The target was a DUF5071 domain-containing protein from Lysinibacillus telephonicus. Its binding site joined a largely hydrophobic stretch of loop and helix to a neighbouring helical patch, with charged residues along the edges.

Target sequence: MKYILRKQFEEKHMIEAEKILNHLTLTSDNAEPHLLQLFQLLKDGKISLTNQIAEVMLRFPTEITPFLFDVFGNLEESVDLKAACLQLLVPNVPFFVKIALEDELQRIANNPTEEEKGINLDKKAHEVLNGFI

Starting antibody Fv: VH: DVQLQESGPSLVKPSQTLSLTCSVTGDSISGGAWSWIRKFPGNRLEYMGYVKDVRKKYYNPSLKSRISITRDTSKNQYYLDLNSVTTEDTATYYCANSDLEYWGQGTLVTVSA VL: DIVLTQSPATLSVTPGNSVSLSCRASQSVGLNLHWYQQKSHESPRLLIKFAAQSVSGIPSRFSGSGSGTDFTLSINSVETEDFGMYFCQQLNSVPFTFGGGTKLEIK

This is the structural model for those sequences.
Amino acid sequence: MKYILRKQFEEKHMIEAEKILNHLTLTSDNAEPHLLQLFQLLKDGKISLTNQIAEVMLRFPTEITPFLFDVFGNLEESVDLKAACLQLLVPNVPFFVKIALEDELQRIANNPTEEEKGINLDKKAHEVLNGFI
Amino acid sequence: DVQLQESGPSLVKPSQTLSLTCSVTGDSISGGAWSWIRKFPGNRLEYMGYVKDVRKKYYNPSLKSRISITRDTSKNQYYLDLNSVTTEDTATYYCANSDLEYWGQGTLVTVSA
Amino acid sequence: DIVLTQSPATLSVTPGNSVSLSCRASQSVGLNLHWYQQKSHESPRLLIKFAAQSVSGIPSRFSGSGSGTDFTLSINSVETEDFGMYFCQQLNSVPFTFGGGTKLEIK
């Protein structure tokens, strides 16, 4: 019962996300309201950050910067979302966005929480930091 | 909108220190990072470095021992000091914001005996 | 350092025709590439940010495309005011680097 309801809930939100991605792919006008909807879905855990979603998001580096600050500025944020951001977004953002995130990545790398260490987020943070100059 | 303007001497003698000021209006320099770029005769552009705060700075390795970039948030200004200049440092100097979206008008500095 | 190679070095065009300018990076810069126009005695003017994003106040005849290592600036129906130098610049890593430029001139 709960698994079936959760599966339907996730499918609804993935359809919503696909509509947002199609709009962003076909036009660059009024991107910010659509991006904000996408960010809320990700932060609420209603969708997962996939390669397809990340590729579209990276076209809007100015708009995703506050999202990244929210994710990494919140210690209680999902470690799975942090891991996906480290893998798919952070290595490809502009240099000054990378530097703005550096202090929190250093914290994760050197002083991870138990949950962060449990998914090797400290190792991921080290790898990303080694790619910074 | 952000506006940047360079000021300082137009002529500097070899071995002296080139000192420039960038005055920023329309935004506070306490946020973000602030850059210096120069354009040599012949249209070659060189990124010189940035200042964000005392501990977060970058200097191009080609200039590392000679360059200093500092800021004064109370005046909303940041500064370039380039030591021990030679005629090879003759260039138009620009200040710019972090992503180089807004540039000053540029100031030509000639290094000549 | 990431080297940006622009081609051609000079492009002669009759006003009204369209042109494409190339910028190649020695390693991937993702979408972290800007295009500038610079006329004599002026500061660089940002035309396209992040490979393909429009900039307020820039005519729509300017557009950008590409990612990674290969980038193109397109000017649809060139106007006489468009003649001048065009530079690409990467902002993926420091030092930020610039291409050598393409001079757009009247044919």
């Amino acid at each position: 019962m709960k698994y079936i309801l959760r599966k339907q809930f996730e499918e609804k939100h993935m359809i919503e996300a696909e509509k947002i991605l199609n709009h962003l792919t076909l036009t660059s006008d009024n991107a910010e309201p659509h991006l904000l909807q996408l960010f809320q879905l990700l932060k609420d855990g209603k969708i997962s950050l996939t390669n397809q979603i990340a590729e579209v998001m990276l076209r809007f580096p100015t708009e995703i910067t506050p999202f990244l600050f929210d994710v990494f500025g919140n210690l209680e944020e999902s470690v799975d979302l942090k891991a996906a951001c480290l893998q798919l977004l952070v290595p490809n953002v502009p240099f000054f966005v990378k530097i703005a995130l550096e202090d929190e990545l250093q914290r994760i790398a050197n002083n991870p929480t138990e949950e962060e260490k449990g998914i090797n987020l400290d190792k991921k943070a080290h790898e990303v930091l080694n790619g910074f100059i | 909108d952000v506006q940047l303007q360079e000021s300082g001497p137009s002529l500097v003698k070899p071995s002296q220190t080139l000192s420039l000021t960038c005055s920023v209006t329309g935004d506070s320099i306490s946020g973000g990072a602030w850059s210096w770029i120069r354009k040599f005769p012949g249209n070659r552009l060189e990124y010189m470095g940035y200042v964000k705060d005392v501990r977060k700075k970058y200097y191009n390795p080609s200039l590392k021992s000679r360059i200093s970039i500092t800021r004064d948030t109370s005046k909303n200004q940041y500064y370039l000091d380039l030591n021990s200049v030679t005629t090879e440092d003759t260039a138009t100097y620009y200040c710019a914001n972090s992503d180089l979206e807004y540039w000053g008008q540029g100031t030509l500095v000639t290094v000549s005996a | 350092d990431i080297v940006l190679t622009q081609s051609p070095a000079t492009l002669s065009v009759t006003p009204g025709n369209s042109v494409s300018l190339s910028c190649r990076a020695s390693q991937s810069v993702g979408l972290n590439l800007h295009w500038y126009q610079q006329k004599s005695h002026e500061s660089p003017r940002l035309l396209i940010k992040f490979a393909a994003q429009s900039v307020s106040g820039i005519p729509s005849r300017f557009s950008g495309s590409g990612s990674g290592t290969d980038f193109t600036l397109s000017i649809n129906s060139v106007e006489t005011e468009d003649f001048g130098m065009y530079f690409c610049q990467q902002l993926n890593s420091v030092p930020f680097t610039f291409g050598g430029g393409t001079k757009l001139e009247i044919k």

Nothing was measured in the laboratory: all structures and outcomes were computed. Numbering runs sequentially along each chain, with H: and L: marking the binder's heavy and light chains and target residues left unprefixed. Each candidate was built on and compared with the template, the best design so far.

The first candidate carried H:S35R, at a CDR-H1 serine with no steady target contact. With it applied, predicted binding was greatly reduced. No reliable pose emerged, possibly because a long, charged arginine could not fit where serine had sat.

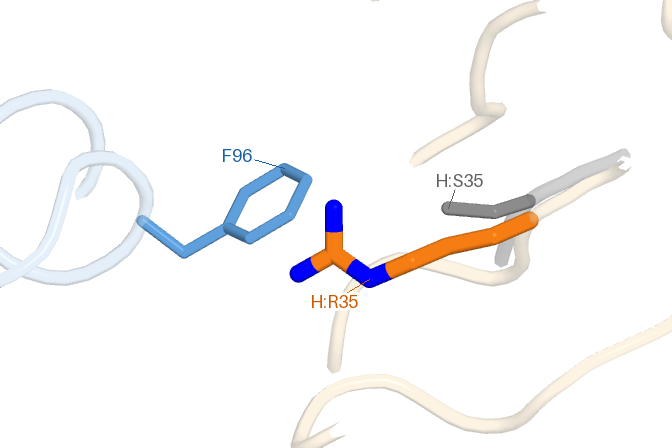
H:S35R overlaid on the template's pose near F96, with the old side chain gray, the new one orange and the target blue. Each close-up shows one of several predicted models, with close polar atoms joined by dashes; some don't hold up in repeat predictions, and the text doesn't count them.

H:S98V replaced a CDR-H3 serine that rested against F96. What it produced was weaker predicted binding. Valine only grazed F96, so added hydrophobicity had bought no extra packing.

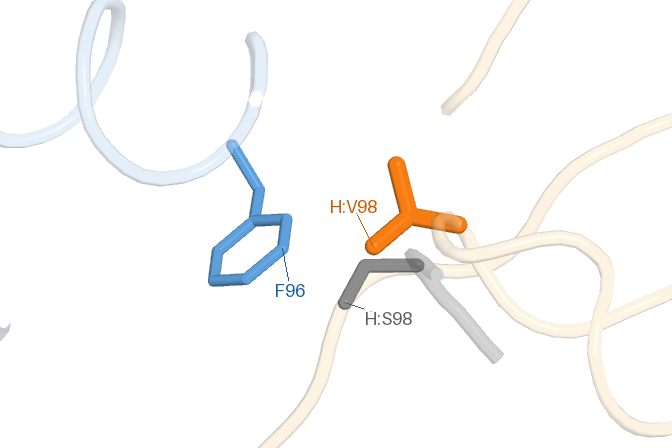
H:S98V beside target F96.

L:L91I altered a CDR-L3 leucine whose backbone hydrogen-bonded to that of F95. This variant's computed affinity was lower than the template's, and its pose was uncertain. Isoleucine branches closer to the main chain and may have disturbed that backbone pairing.

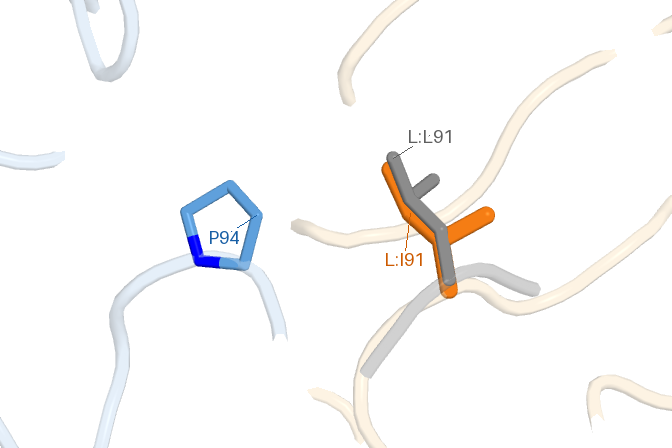
L:L91I beside target P94.

The next candidate combined H:D99F, L:F50T and L:Q53E. The aspartate had brushed F96, the phenylalanine had packed on P61 and P94, and the glutamine had lightly touched R59 and P61. In silico, the set left affinity about unchanged, and it was not kept. H:F99 met P94 and V97, while L:E53 packed on R59 and F60 and formed a salt bridge with R59. However, L:T50 held only P61, and L:N92 lost a hydrogen bond to K98, so gains and losses may have cancelled.

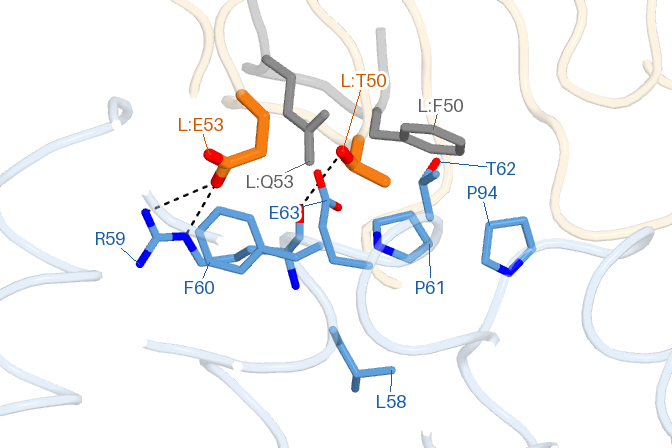
L:F50T and L:Q53E among target L58 to E63 and P94.

H:A33L, H:Y50W and L:N32W came together. The alanine had touched F96, the tyrosine had contacted F95 and F96, and the asparagine had packed on P94 while hydrogen-bonding to the N92 backbone. The binder bearing them was predicted to engage far less tightly than the template. It had no dependable pose; crowding by larger side chains was plausible, but no single substitution could be blamed.

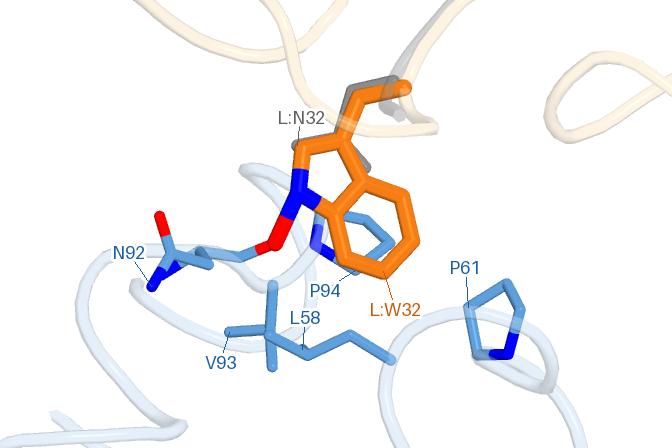
L:N32W with target L58, P61 and N92 to P94.

H:S98Q, L:F50Y and L:F96R changed residues lying against F96, the P61/P94 pair and the F95/F96 pair, respectively. Their computed effect was strongly unfavorable for binding. The complex could not be modelled with confidence. Placing a charge against aromatic rings may have been costly, though the arginine was not tested alone.

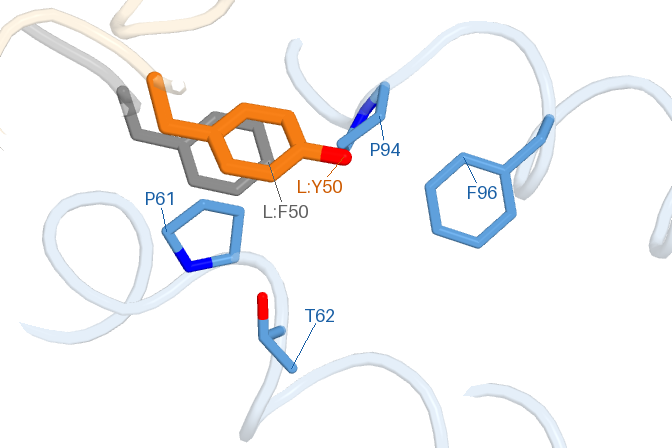
L:F50Y with target P61, T62, P94 and F96.

L:L31P replaced a CDR-L1 leucine that leaned on R59. With it applied, predicted binding was enhanced, and this candidate became the template. Proline packed on L58 instead, perhaps a better nonpolar match, and may also have stiffened the loop.

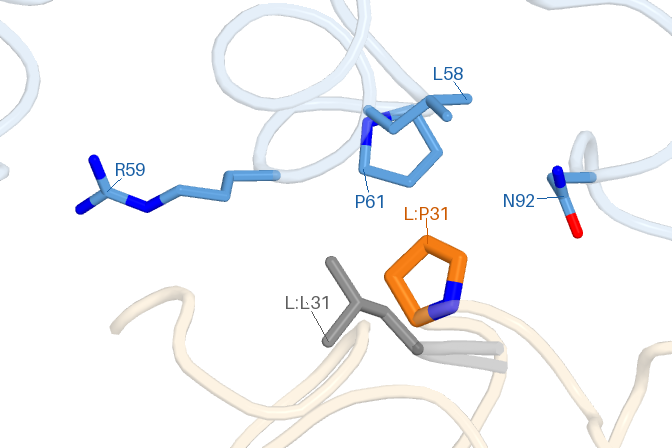
L:L31P near target L58, R59, P61 and N92.

H:A33M and L:F96Y were then joined by L:P31L, which restored the leucine. The outgoing residues had touched F96, the F95/F96 pair and L58, respectively. The result was tighter predicted binding, and all three were carried forward.

H:M33 spanned F95 and F96, L:Y96 kept F95, and L:L31 reached both L58 and R59. H:K52 gained I99, and H:D99 and L:F50 gained packing on F96. Meanwhile H:Y50 left F96, and hydrogen bonds from L:N32 to the V93 backbone and from L:N92 to K98 were lost. Since only H:M33 and L:Y96 now differed from the start, the net gain belonged to one or both, probably through a better fit around the target's phenylalanines.

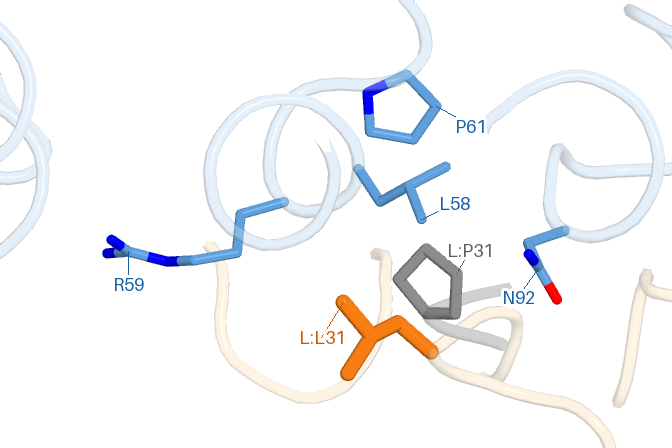
L:P31L near target L58, R59, P61 and N92.

H:Y50V changed the CDR-H2 tyrosine lying against F95. The variant's predicted affinity fell below the template's. Valine made no lasting target contact, H:M33 shifted from F95 to I99, and H:K52 lost I99. The short side chain apparently could not replace the ring's cover of F95.

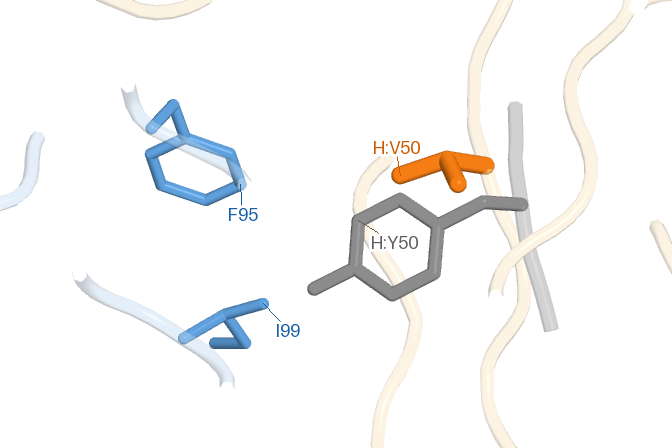
H:Y50V with target F95 and I99.

L:L91K replaced the leucine that now packed on P94 and F96 besides pairing with the F95 backbone. In silico, it lowered affinity sharply. No credible pose remained. Together with the isoleucine result, this suggested that the position needed both leucine's shape and its lack of charge.

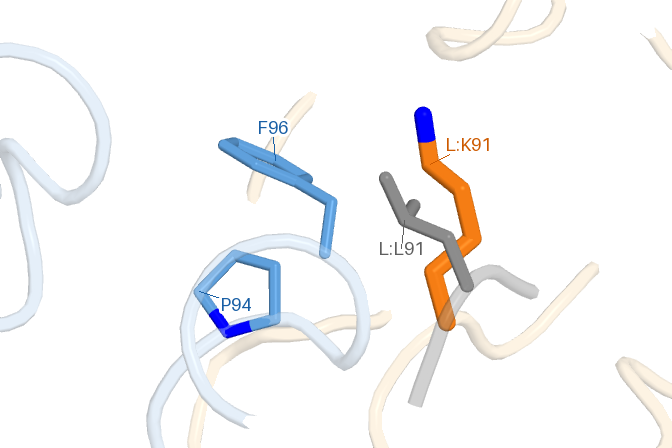
L:L91K with target P94 and F96.

Another candidate carried L:S54T, L:N92V and L:Y96W. The serine had skimmed S28, the asparagine's backbone had hydrogen-bonded to K98, and the tyrosine had packed on F95. This binder was expected to engage much less tightly than the template. Without a trustworthy pose the cause stayed unclear, although a branched valine or bulky tryptophan could have distorted CDR-L3.

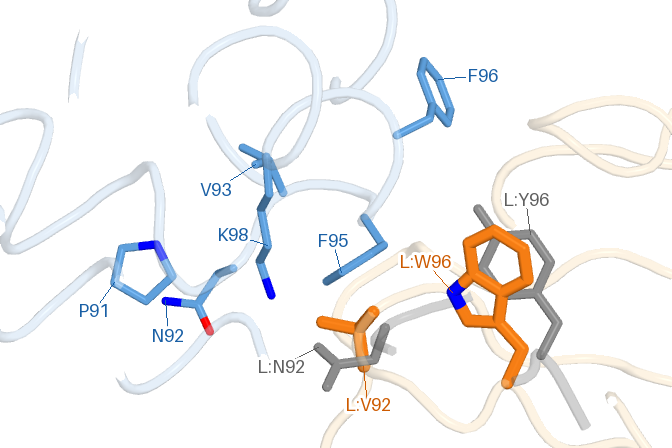
L:N92V and L:Y96W with target P91 to V93, F95, F96 and K98.

L:G30N, L:A52S and L:Q53V followed. Neither the glycine nor the alanine had a steady contact, while the glutamine had hydrogen-bonded to the R59 backbone. The predicted effect was favorable for binding, and the trio entered the template. L:N30 packed on N92, L:S52 brushed R59 and L:V53 packed against it. H:K56 gained I99, while L:N92 lost its backbone bond to K98. Broader packing at the rim may have outweighed the lost hydrogen bonds, but no substitution could be credited individually.

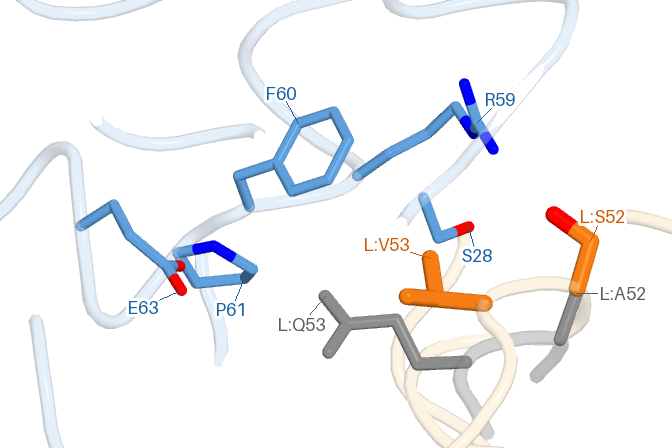
L:Q53V and L:A52S with target S28, R59 to P61 and E63.

L:N32M replaced the CDR-L1 asparagine that touched P94 and hydrogen-bonded to the N92 backbone. With it applied, modelled binding dropped steeply, leaving no secure pose. Methionine, like the earlier tryptophan, was larger and presumably could not reproduce the amide's hydrogen bond.

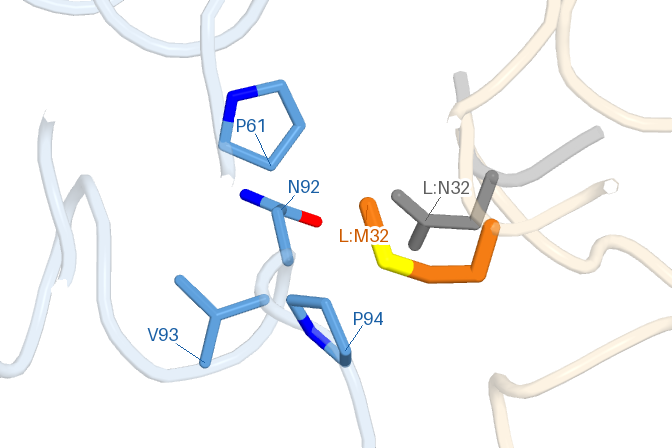
L:N32M with target P61 and N92 to P94.

H:M33S, H:S98T and L:S54R changed residues that had packed on F95 and F96, packed on F96, and grazed S28, respectively. They produced essentially unaltered predicted binding, and the template stayed. H:S33 only skimmed F96 and I99, and H:K56 lost I99. However, H:T98 held F96, L:R54 made a backbone hydrogen bond to S28, and L:V53 gained F60. New peripheral contacts may have offset the loss of methionine's packing.

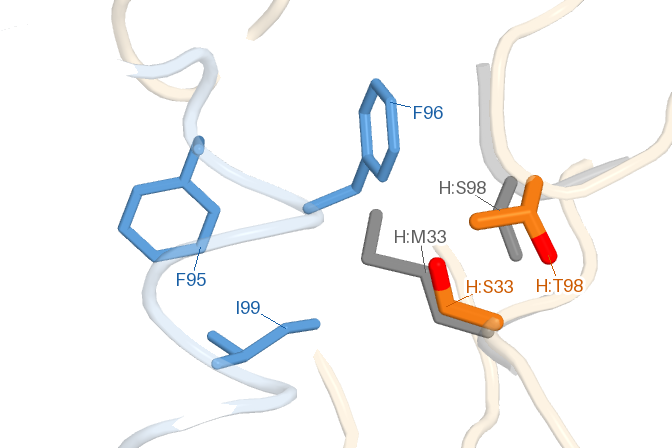
H:M33S and H:S98T with target F95, F96 and I99.

L:L31I, L:N32R and L:F50L came as a set. The leucine had covered L58 and R59, the asparagine had held N92 and P94, and the phenylalanine had touched P61, P94 and F96. This variant's computed affinity was far below the template's, with no convincing pose. Losing L:N32 was a likely contributor, given the methionine result, though the other substitutions may have added to the cost.

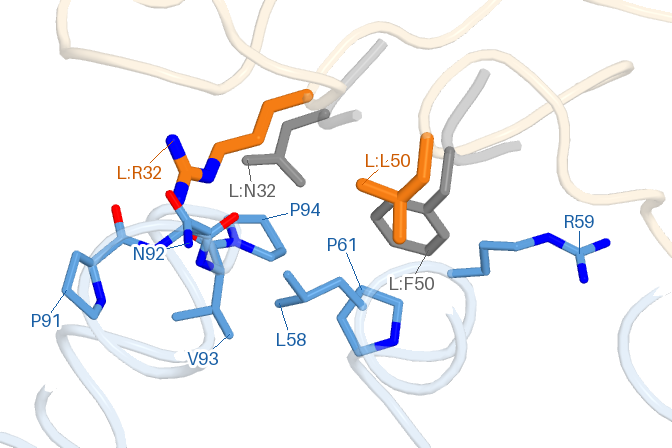
L:F50L and L:N32R overlaid on the template's pose, with target L58, R59, P61 and P91 to P94.

The best design overall carried H:A33M, L:G30N, L:A52S, L:Q53V and L:F96Y. It was predicted to bind far better than the start, with a confidently modelled interface.

Final sequence: VH: DVQLQESGPSLVKPSQTLSLTCSVTGDSISGGMWSWIRKFPGNRLEYMGYVKDVRKKYYNPSLKSRISITRDTSKNQYYLDLNSVTTEDTATYYCANSDLEYWGQGTLVTVSA VL: DIVLTQSPATLSVTPGNSVSLSCRASQSVNLNLHWYQQKSHESPRLLIKFASVSVSGIPSRFSGSGSGTDFTLSINSVETEDFGMYFCQQLNSVPYTFGGGTKLEIK

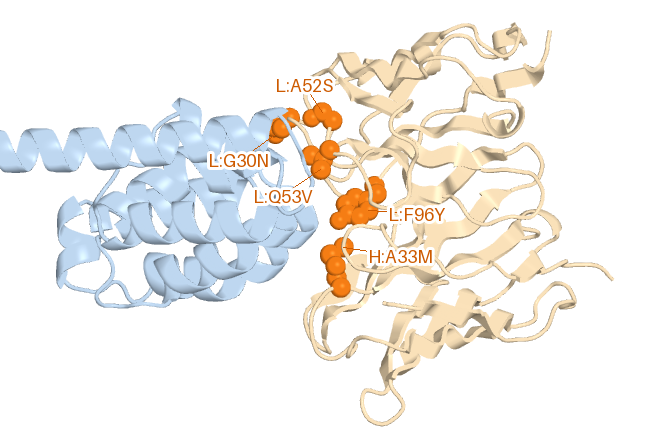
The final complex, with the target pale blue, the binder pale orange and side chains differing from the start as orange spheres.

The predictions favored a snug, largely nonpolar enclosure of P94, F95 and F96. It rested on leucine at L:91, whose backbone paired with F95, and an aromatic ring at H:50, supported by L:F50 and L:V94. Methionine at H:33 and tyrosine at L:96 were favored as a pair, though neither was shown to be essential. Position L:32 called for a compact asparagine able to hydrogen-bond to the N92 backbone, and H:98 suited a small hydroxyl-bearing residue.

The rim allowed more variety. Leucine or proline at L:31 served the L58/R59 patch, L:N30 and L:V53 extended the packing to N92 and R59, and lysine at H:56 formed salt bridges with E102 and D103. The predictions argued against long, positively charged side chains at H:35 and L:91, valine at H:50 or H:98, isoleucine at L:91 and larger replacements for L:N32.